# Editing an antibody against a bacterial RbsD/FucU protein

The target, a bacterial RbsD/FucU transport family protein: MLKGIPSILSPELLKVLMEMGHGDEIVLGDGNFPAASHAKRLVRCDGHGVPELLEAVLALFPLDTYGDQPVSLMAVVPGDPVQPVIWETYGELIGRHLPRAPMGQLERFAFYARAKEAYAIVATSESALYANIILRKGVVT

The starting antibody Fv, heavy and light: VH: QVQLVQSGSEVKKPGASVTVSCKASGYNFTRFSIHWVRQAPGQGLEWIGWINTYKGETNYGQKFEDRVSMTRETSISTAYMELRSLRSDDTAVYYCLTVMNYVLGFLEYWGQGTLVTVSS VL: DIQMTQSPSTLSASVGDRVTITCRASQTINKYLAWYQQKPGKAPNILIYKASELENGVPARFSGGGSGTEFTLTISGLQPDDFATYYCQQYKNTKDTFGQGTKVEIK

Folding the sequences together gives this model.
Amino acid sequence: MLKGIPSILSPELLKVLMEMGHGDEIVLGDGNFPAASHAKRLVRCDGHGVPELLEAVLALFPLDTYGDQPVSLMAVVPGDPVQPVIWETYGELIGRHLPRAPMGQLERFAFYARAKEAYAIVATSESALYANIILRKGVVT
Amino acid sequence: QVQLVQSGSEVKKPGASVTVSCKASGYNFTRFSIHWVRQAPGQGLEWIGWINTYKGETNYGQKFEDRVSMTRETSISTAYMELRSLRSDDTAVYYCLTVMNYVLGFLEYWGQGTLVTVSS
Amino acid sequence: DIQMTQSPSTLSASVGDRVTITCRASQTINKYLAWYQQKPGKAPNILIYKASELENGVPARFSGGGSGTEFTLTISGLQPDDFATYYCQQYKNTKDTFGQGTKVEIK
Repeated sequence: MLKGIPSILSPELLKVLMEMGHGDEIVLGDGNFPAASHAKRLVRCDGHGVPELLEAVLALFPLDTYGDQPVSLMAVVPGDPVQPVIWETYGELIGRHLPRAPMGQLERFAFYARAKEAYAIVATSESALYANIILRKGVVT
Repeated sequence: QVQLVQSGSEVKKPGASVTVSCKASGYNFTRFSIHWVRQAPGQGLEWIGWINTYKGETNYGQKFEDRVSMTRETSISTAYMELRSLRSDDTAVYYCLTVMNYVLGFLEYWGQGTLVTVSS
Repeated sequence: DIQMTQSPSTLSASVGDRVTITCRASQTINKYLAWYQQKPGKAPNILIYKASELENGVPARFSGGGSGTEFTLTISGLQPDDFATYYCQQYKNTKDTFGQGTKVEIK
């Protein structure tokens, strides 16, 4: 462990976060997300939910403000009545760093396609449905 | 219902300090930021800064960095803005507001404003 | 800090007119721009966010446009309730700045 670094962040995840450049993307996948089959680089964070990992990542990871969409969620499939309460938690955590940042949505297969192009995918044990989130790295200023 | 209630008007002399309070109700205070904006009589809106109510981290406008301090007391859901070394051109209505992030956008809730008058 | 410049400072118009207010940023803010309406003695109300998205409950006669450094607010068919002062605000980063305002007055 290091001073100033959230203890939930493994050496492997820290290495990935450090190596990412401006505009690179990272996916935090829920427990049902096909992380292993879609990842260019897979980081396993089994036993952890997305909210606690997201909070720890955002302590170090600058969100992009040069593009239009620093944060993307996977849209609920048409006809599915699920209302993802976890998105309120994401808005809260994102807003602590970028108070007016919107969270965009991608249709499921567009989300999968975007995830395949991401620098890394983090596999988690998040049990909430539609809990996948894509973050685009900005610049440290 | 979300409500921000600010402290009453103040009259100060040049060189003094003022603290304006902003008490929040109707939501979990530590979940969303508090921002401060002022408006001099007959003038436009001027952003002062914001505070992360969860950890108390602040971001100030460049004009105010040397004279402003923003704090909060989470146990009473109250934010504070102190402006030091007052001058006559600091005479303004001071607003607090909260910004709540949602999918696709955000909502804002504004306090009623606090008049601070600086005169010799 | 990113500087926001509005024009005109004051605009005289009649009910039914189309009015356009412009806002320029000192550097690109992409679409991270909001428009506010303020009436005397009241706190401002947000009208538009993300340069062109109407806030819930805002009449369709209001529209926003632009990106990068140049932005517009247009009111089509000015109503008596629209005589107010209008502000643009950038929110690209953790610091928010306002334009100096445009007062829309009855001719």

The site spans target loops Thr65–Pro70 and Leu98–Pro102, helical residues including Trp87 and Gly91–His97, and strand residues Leu73 and Met103–Gln105. Numbering is sequential along each chain, and antibody residues are marked heavy or light.

All structures and binding changes here are computed, not observed. Each round is compared with the baseline, the best design so far, and only a round that improves on it passes its edits forward.

## The Pro99 loop and its flanks

Q: Do heavy Ser33 to Thr and light Lys92 to Arg affect binding?

A: They seem to: predicted binding improves, and both enter the baseline. Heavy Ser33 only grazes target Pro99, whereas Thr, with its extra methyl, packs against it. Light Lys92 rests on target Thr65, while Arg hydrogen-bonds to the backbone of Thr65 and Tyr66. Either edit could be responsible.

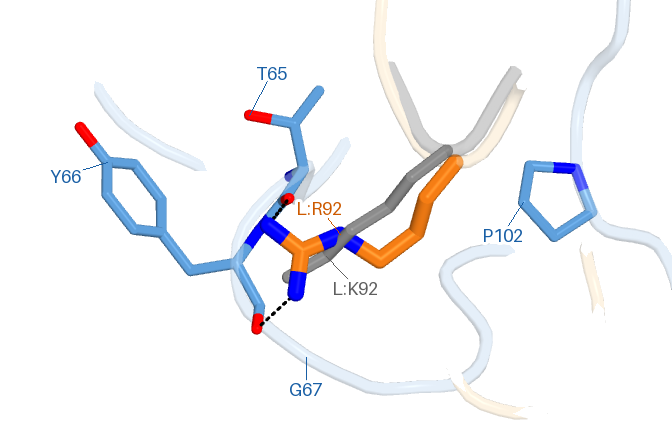
Light Lys92 to Arg by target Thr65 and Tyr66, old binder overlaid on the new pose, with the old side chain gray, the new orange and target residues blue. Only one of the repeated predictions is pictured each time, with dashes for its possible hydrogen bonds; the description keeps to bonds found in a majority of the models.

Q: With heavy His35 to Phe, heavy Asn101 to Val and light Arg92 to Pro, does the antibody hold on differently?

A: Yes, its predicted hold is far weaker. Heavy Phe35 still meets target Pro99, and heavy Val101 adds Pro99 to Asn's contacts with Gly91 and Gly95. But light Pro92 cannot donate Arg's hydrogen bonds. The pose shifts, and although new contacts form, heavy CDR2 loses its grip on target Arg96 and Pro99.

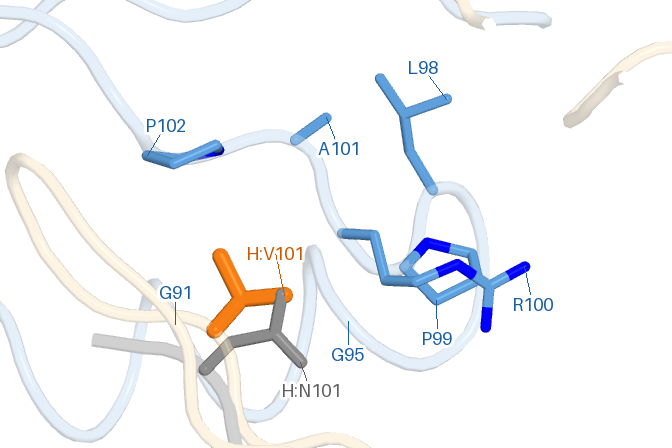
Heavy Asn101 to Val near target Gly91, Gly95 and Pro99.

Q: How do heavy Arg31 to Gln and heavy Phe32 to Ile alter recognition?

A: Predicted recognition worsens. Both original residues pack against target Glu92, and heavy Arg31 forms a salt bridge with it. Neutral Gln lies against target Arg96 instead, and Ile makes no steady contact. Leaving Glu92 without these partners is a likely cost.

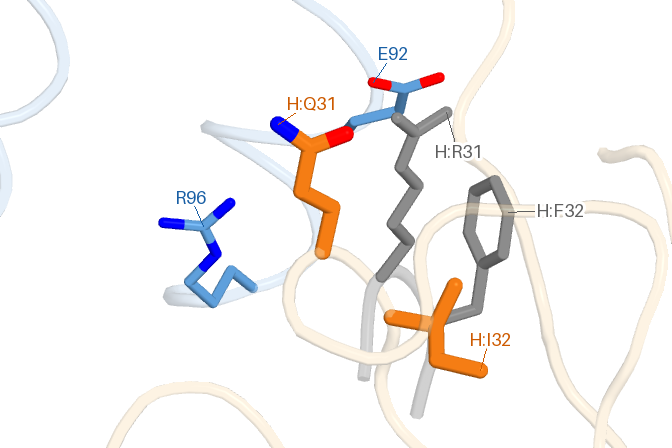
Heavy Arg31 to Gln and Phe32 to Ile, with target Glu92 and Arg96.

Q: Should I prioritize heavy Thr33 to Ser with heavy Lys55 to Arg?

A: No, predicted binding falls. Heavy Ser33 gives up the packing on target Pro99, and heavy Arg55 loses Lys's faint touch on Ala59. Together with the first round, this suggests that Thr's methyl matters, though neither round isolates it.

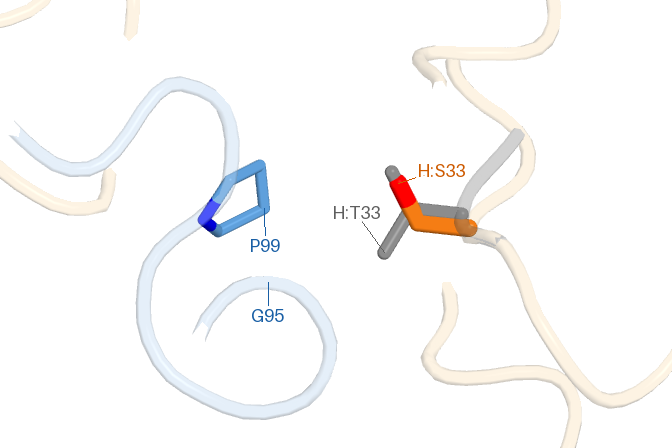
Heavy Thr33 to Ser beside target Gly95 and Pro99.

Q: Can you tell me whether light Thr94 to Asp affects binding?

A: It doesn't appear to in the prediction. Thr, in light CDR3, packs against target Leu98, whereas Asp only brushes His97. Heavy Asn52 also loses its hydrogen bond to the backbone of target Arg96. These contacts seem dispensable here.

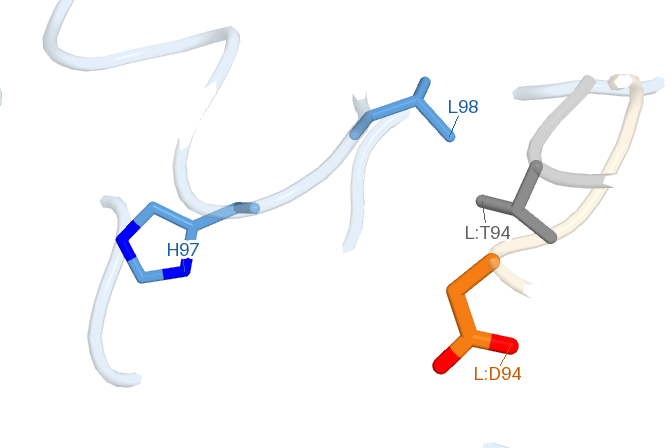
Light Thr94 to Asp near target His97 and Leu98.

## Around Arg100 and heavy CDR3

Q: If we swap in heavy Asn101 to Leu, does the hold change?

A: Yes, the antibody is predicted to hold on better, and Leu joins the baseline. Asn lies against target Gly91 and Gly95. Leu keeps those contacts and reaches Ile94, Arg100, Ala101 and Met103, while heavy Val99 gains packing on Pro99. Glycines leave room on a helix face, and Leu's nonpolar branch plausibly fills it well.

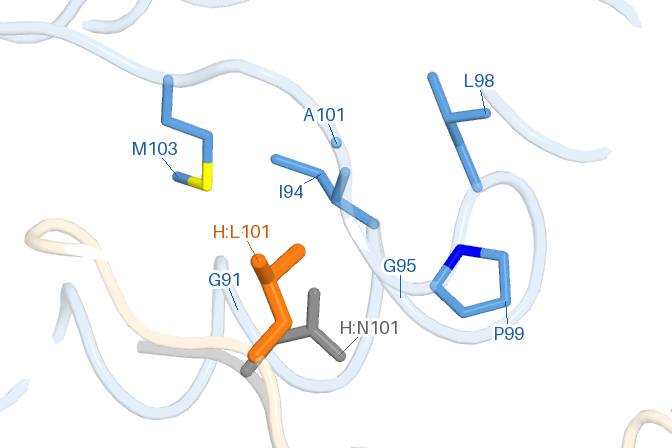
Heavy Asn101 to Leu among target Gly91, Ile94, Gly95, Ala101 and Met103.

Q: What do heavy Val99 to Met, heavy Glu108 to Gln and light Tyr32 to Phe do to recognition?

A: Predicted recognition worsens sharply, and no reliable pose emerges. In the baseline, heavy Val99 packs against target Pro99 and Arg100, heavy Glu108 salt-bridges Arg100, and light Tyr32 hydrogen-bonds to the backbone of target Asp68. The edits lengthen a packed side chain, remove a charge and delete a hydroxyl; any could do harm.

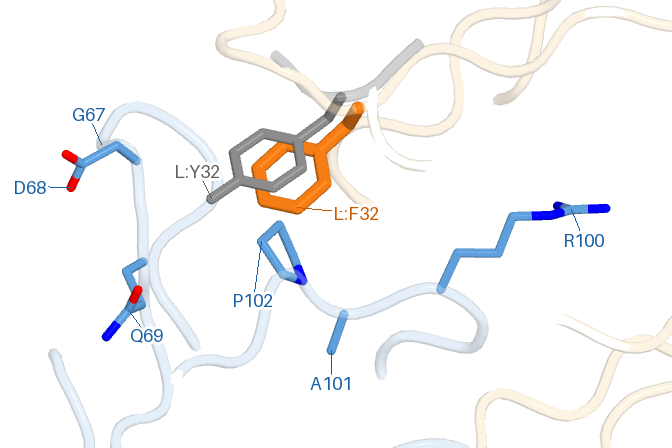
Light Tyr32 to Phe, overlaid on the baseline pose, near target Gly67, Asp68 and Pro102.

Q: Are heavy Arg31 to Lys and light Asp96 to Glu worth prioritizing?

A: Yes, predicted binding rises, and both are carried forward. Heavy Lys31 preserves the packing and salt bridge with target Glu92. Light Glu96, one methylene longer than Asp, keeps the salt bridge to target Arg100 and now packs against it too. That extra reach may help, although heavy Val99 loses its packing on Pro99.

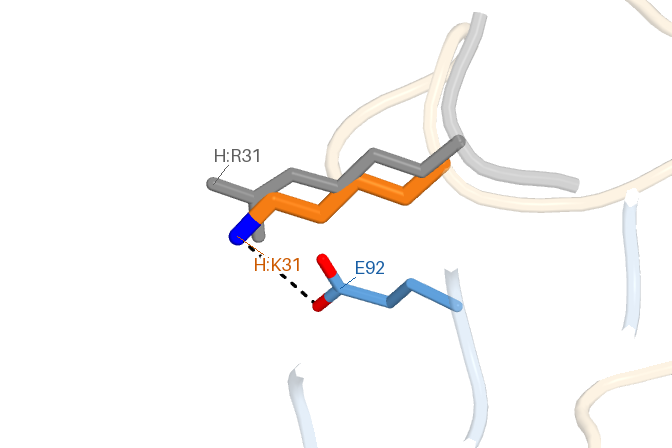
Heavy Arg31 to Lys beside target Glu92.

Q: Do heavy Leu101 to Gln, heavy Glu108 to Tyr and light Lys50 to Leu affect binding?

A: They seem to: predicted binding weakens greatly. Heavy Gln101 hydrogen-bonds to the backbone of target Arg100 and Ala101 but abandons Gly91, Ile94 and Met103. Heavy Tyr108 replaces a salt bridge to Arg100 with a hydrogen bond, and light Leu50 gains packing on Pro102. The new contacts apparently cannot repay the lost nonpolar fit and charge pairing.

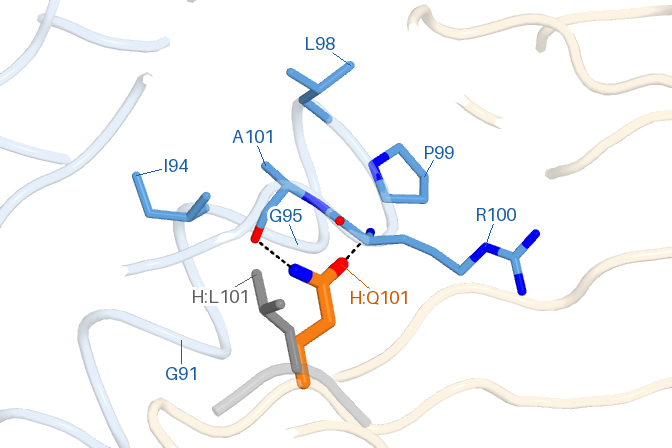
Heavy Leu101 to Gln near target Gly91, Ile94, Arg100 and Ala101.

Q: With heavy Leu107 to Thr and light Asn93 to Asp, is the hold any different?

A: Not really; the prediction is about the same. Heavy position 107 makes no steady target contact with either residue. Light Asp93 rests on target Thr65 just as the similarly shaped Asn does.

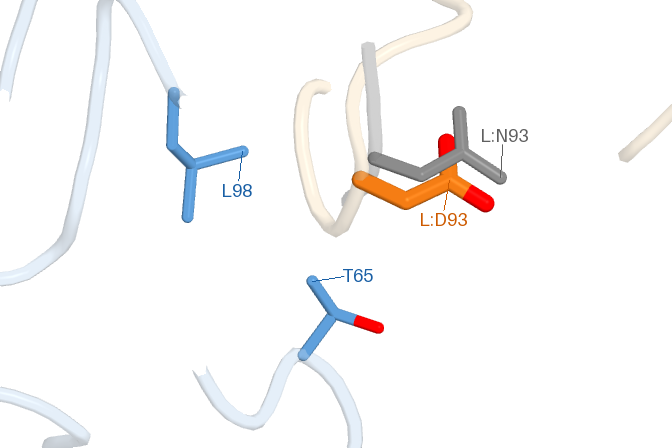
Light Asn93 to Asp near target Thr65 and Leu98.

Q: How do heavy Lys31 to Arg and heavy Leu104 to Tyr alter recognition?

A: Predicted recognition is essentially unchanged. Heavy Arg31 pairs with target Glu92 as Lys does, so either positive residue seems to serve. Heavy Leu104 skims target Gln105, and the larger Tyr merely skims Trp87 as well.

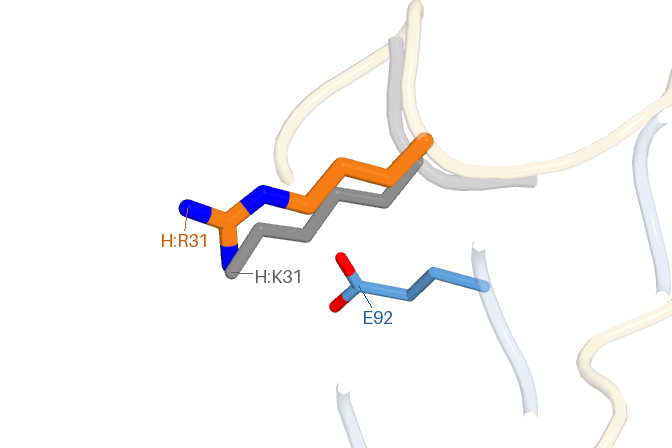
Heavy Lys31 to Arg beside target Glu92.

Q: Should I prioritize heavy Leu97 to Ala, heavy Leu104 to Tyr and light Tyr91 to Leu?

A: No, predicted binding falls steeply, with no dependable pose. In the baseline, light Tyr91 packs against target Arg100, which heavy Leu97 only grazes. Heavy Tyr104 is tolerated in the previous round, so suspicion falls on the other edits, both of which shrink side chains around Arg100.

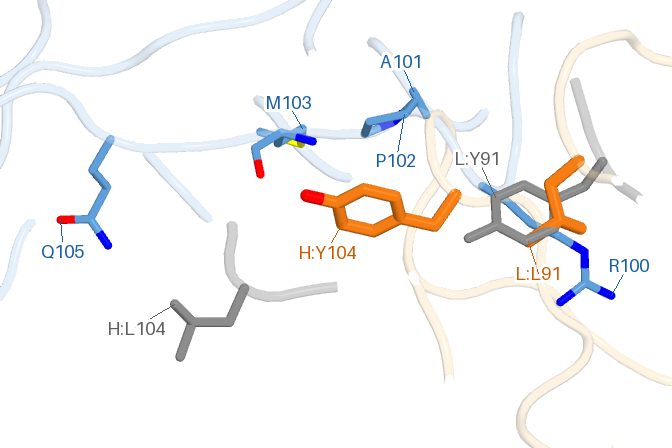
Heavy Leu104 to Tyr and light Tyr91 to Leu, overlaid on the baseline pose, near target Arg100 and Gln105.

Q: Can you tell me whether heavy His35 to Tyr and heavy Glu108 to Tyr affect binding?

A: They seem to: predicted binding is much weaker, and the pose is uncertain. Heavy His35 packs against target Pro99, where a larger ring may crowd, and Tyr cannot supply heavy Glu108's charge to Arg100. Every variant at either position fares badly, though always alongside other edits.

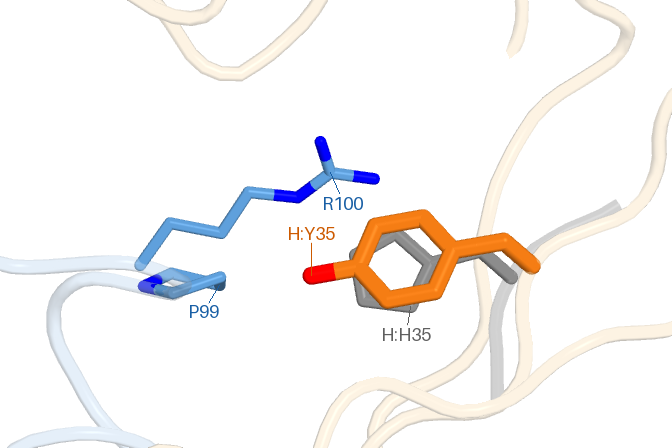
Heavy His35 to Tyr near target Pro99 and Arg100.

## The Arg96 helix and the Met103 strand

Q: If we swap in heavy Tyr54 to Lys, does the antibody hold on differently?

A: Not really; its predicted hold is much as before. Lys, in heavy CDR2, packs against target Arg96 as Tyr does, but brings a like charge close. Heavy Val99 regains its packing on Pro99. Any repulsion seems small or offset.

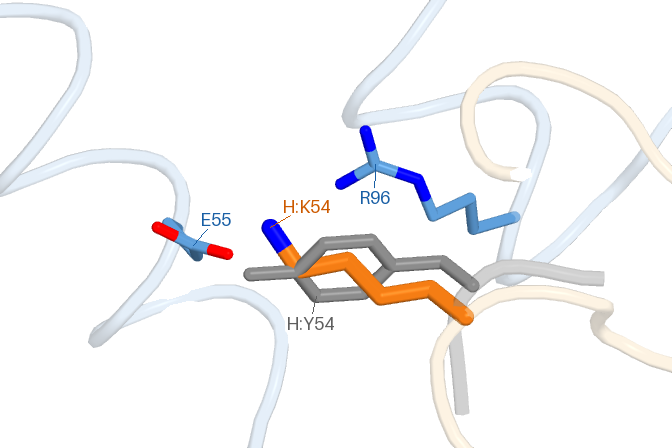
Heavy Tyr54 to Lys with target Glu55 and Arg96.

Q: How does recognition respond to heavy Phe32 to His, heavy Tyr54 to Lys and heavy Leu104 to Gly?

A: Predicted recognition improves, and all three enter the baseline. Heavy Gly104 trades Leu's faint touch on target Gln105 for a backbone-to-backbone hydrogen bond with Met103, perhaps helped by glycine's flexibility. Heavy His32 touches Glu92 less than Phe does, and heavy Lys54 again lies against Arg96. The heavy Thr30 backbone now hydrogen-bonds to Arg96, and heavy Trp50 gains packing on Arg96 and His97. Since Lys54 alone changes little, the gain probably needs at least one of the other edits.

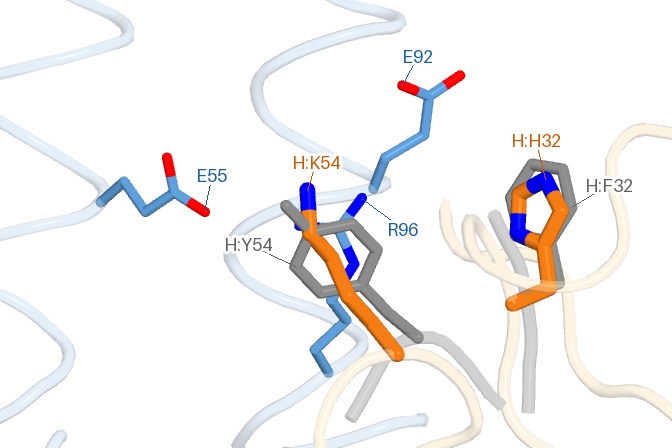
Heavy Tyr54 to Lys and Phe32 to His, with target Glu55, Glu92 and Arg96.

Q: Do heavy Leu97 to Asn and heavy Tyr102 to Ile deserve priority?

A: Not particularly; predicted binding stays level. Before and after, heavy position 97 only grazes target Arg100, and heavy position 102 only grazes Met103. Heavy Val103 loses its packing on Met103 without evident cost.

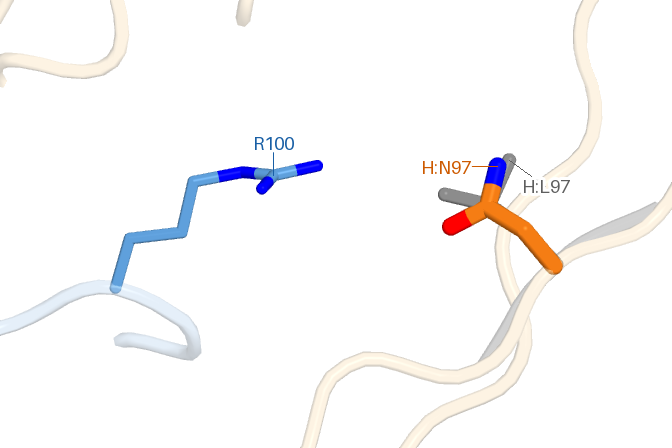
Heavy Leu97 to Asn beside target Arg100.

Q: Do heavy Leu97 to Arg and heavy Leu101 to Ile affect binding?

A: They seem to: predicted binding drops a long way. Heavy Arg97 puts a positive charge beside target Arg100, and heavy Val99 loses its packing there. Heavy Ile101 keeps Leu's contacts except Ala101. Repulsion is a plausible cause, but Ile's different branching may contribute.

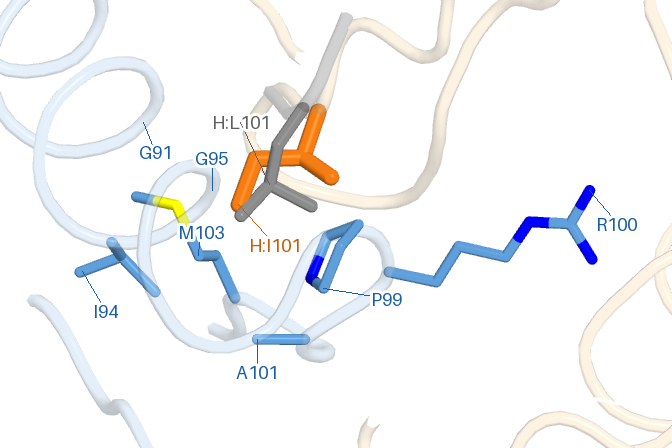
Heavy Leu101 to Ile among target Gly91, Ile94, Ala101 and Met103.

## The whole interface

The best design overall: VH: QVQLVQSGSEVKKPGASVTVSCKASGYNFTKHTIHWVRQAPGQGLEWIGWINTKKGETNYGQKFEDRVSMTRETSISTAYMELRSLRSDDTAVYYCLTVMLYVGGFLEYWGQGTLVTVSS VL: DIQMTQSPSTLSASVGDRVTITCRASQTINKYLAWYQQKPGKAPNILIYKASELENGVPARFSGGGSGTEFTLTISGLQPDDFATYYCQQYRNTKETFGQGTKVEIK

It carries heavy Lys31, His32, Thr33, Lys54, Leu101 and Gly104, with light Arg92 and Glu96. It is predicted to bind far better than the starting antibody, with a confidently modelled interface.

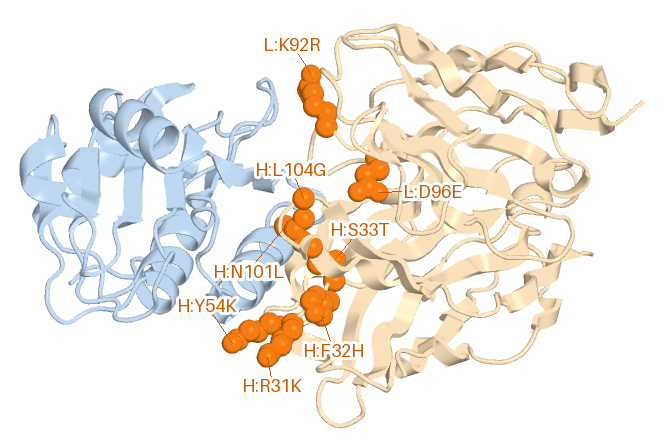
The final complex, target pale blue and antibody pale orange, with side chains that differ from the start as orange spheres.

Q: What does this target want from a binder?

A: The predictions favor surrounding target Arg100 with acids, at heavy 108 and light 96, and with packing from heavy Val99, heavy Phe106 and light Tyr91. Neighboring Pro99 suits heavy Thr33, His35 and Trp50. The surface around target Gly91, Ile94 and Gly95 favors Leu at heavy 101, the clearest single-edit gain.

Further out, they favor Lys or Arg at heavy 31 for target Glu92, and light Tyr32 and Arg92 against the Thr65 loop. Along the Met103 strand, the best design uses nonpolar heavy Val103 and the backbone of heavy Gly104.

They disfavor removing an acid or adding a positive charge near Arg100, enlarging heavy His35, replacing heavy Leu101, and leaving Glu92 unpaired. Those cautions come from combined edits, so the harm of each alone remains an inference.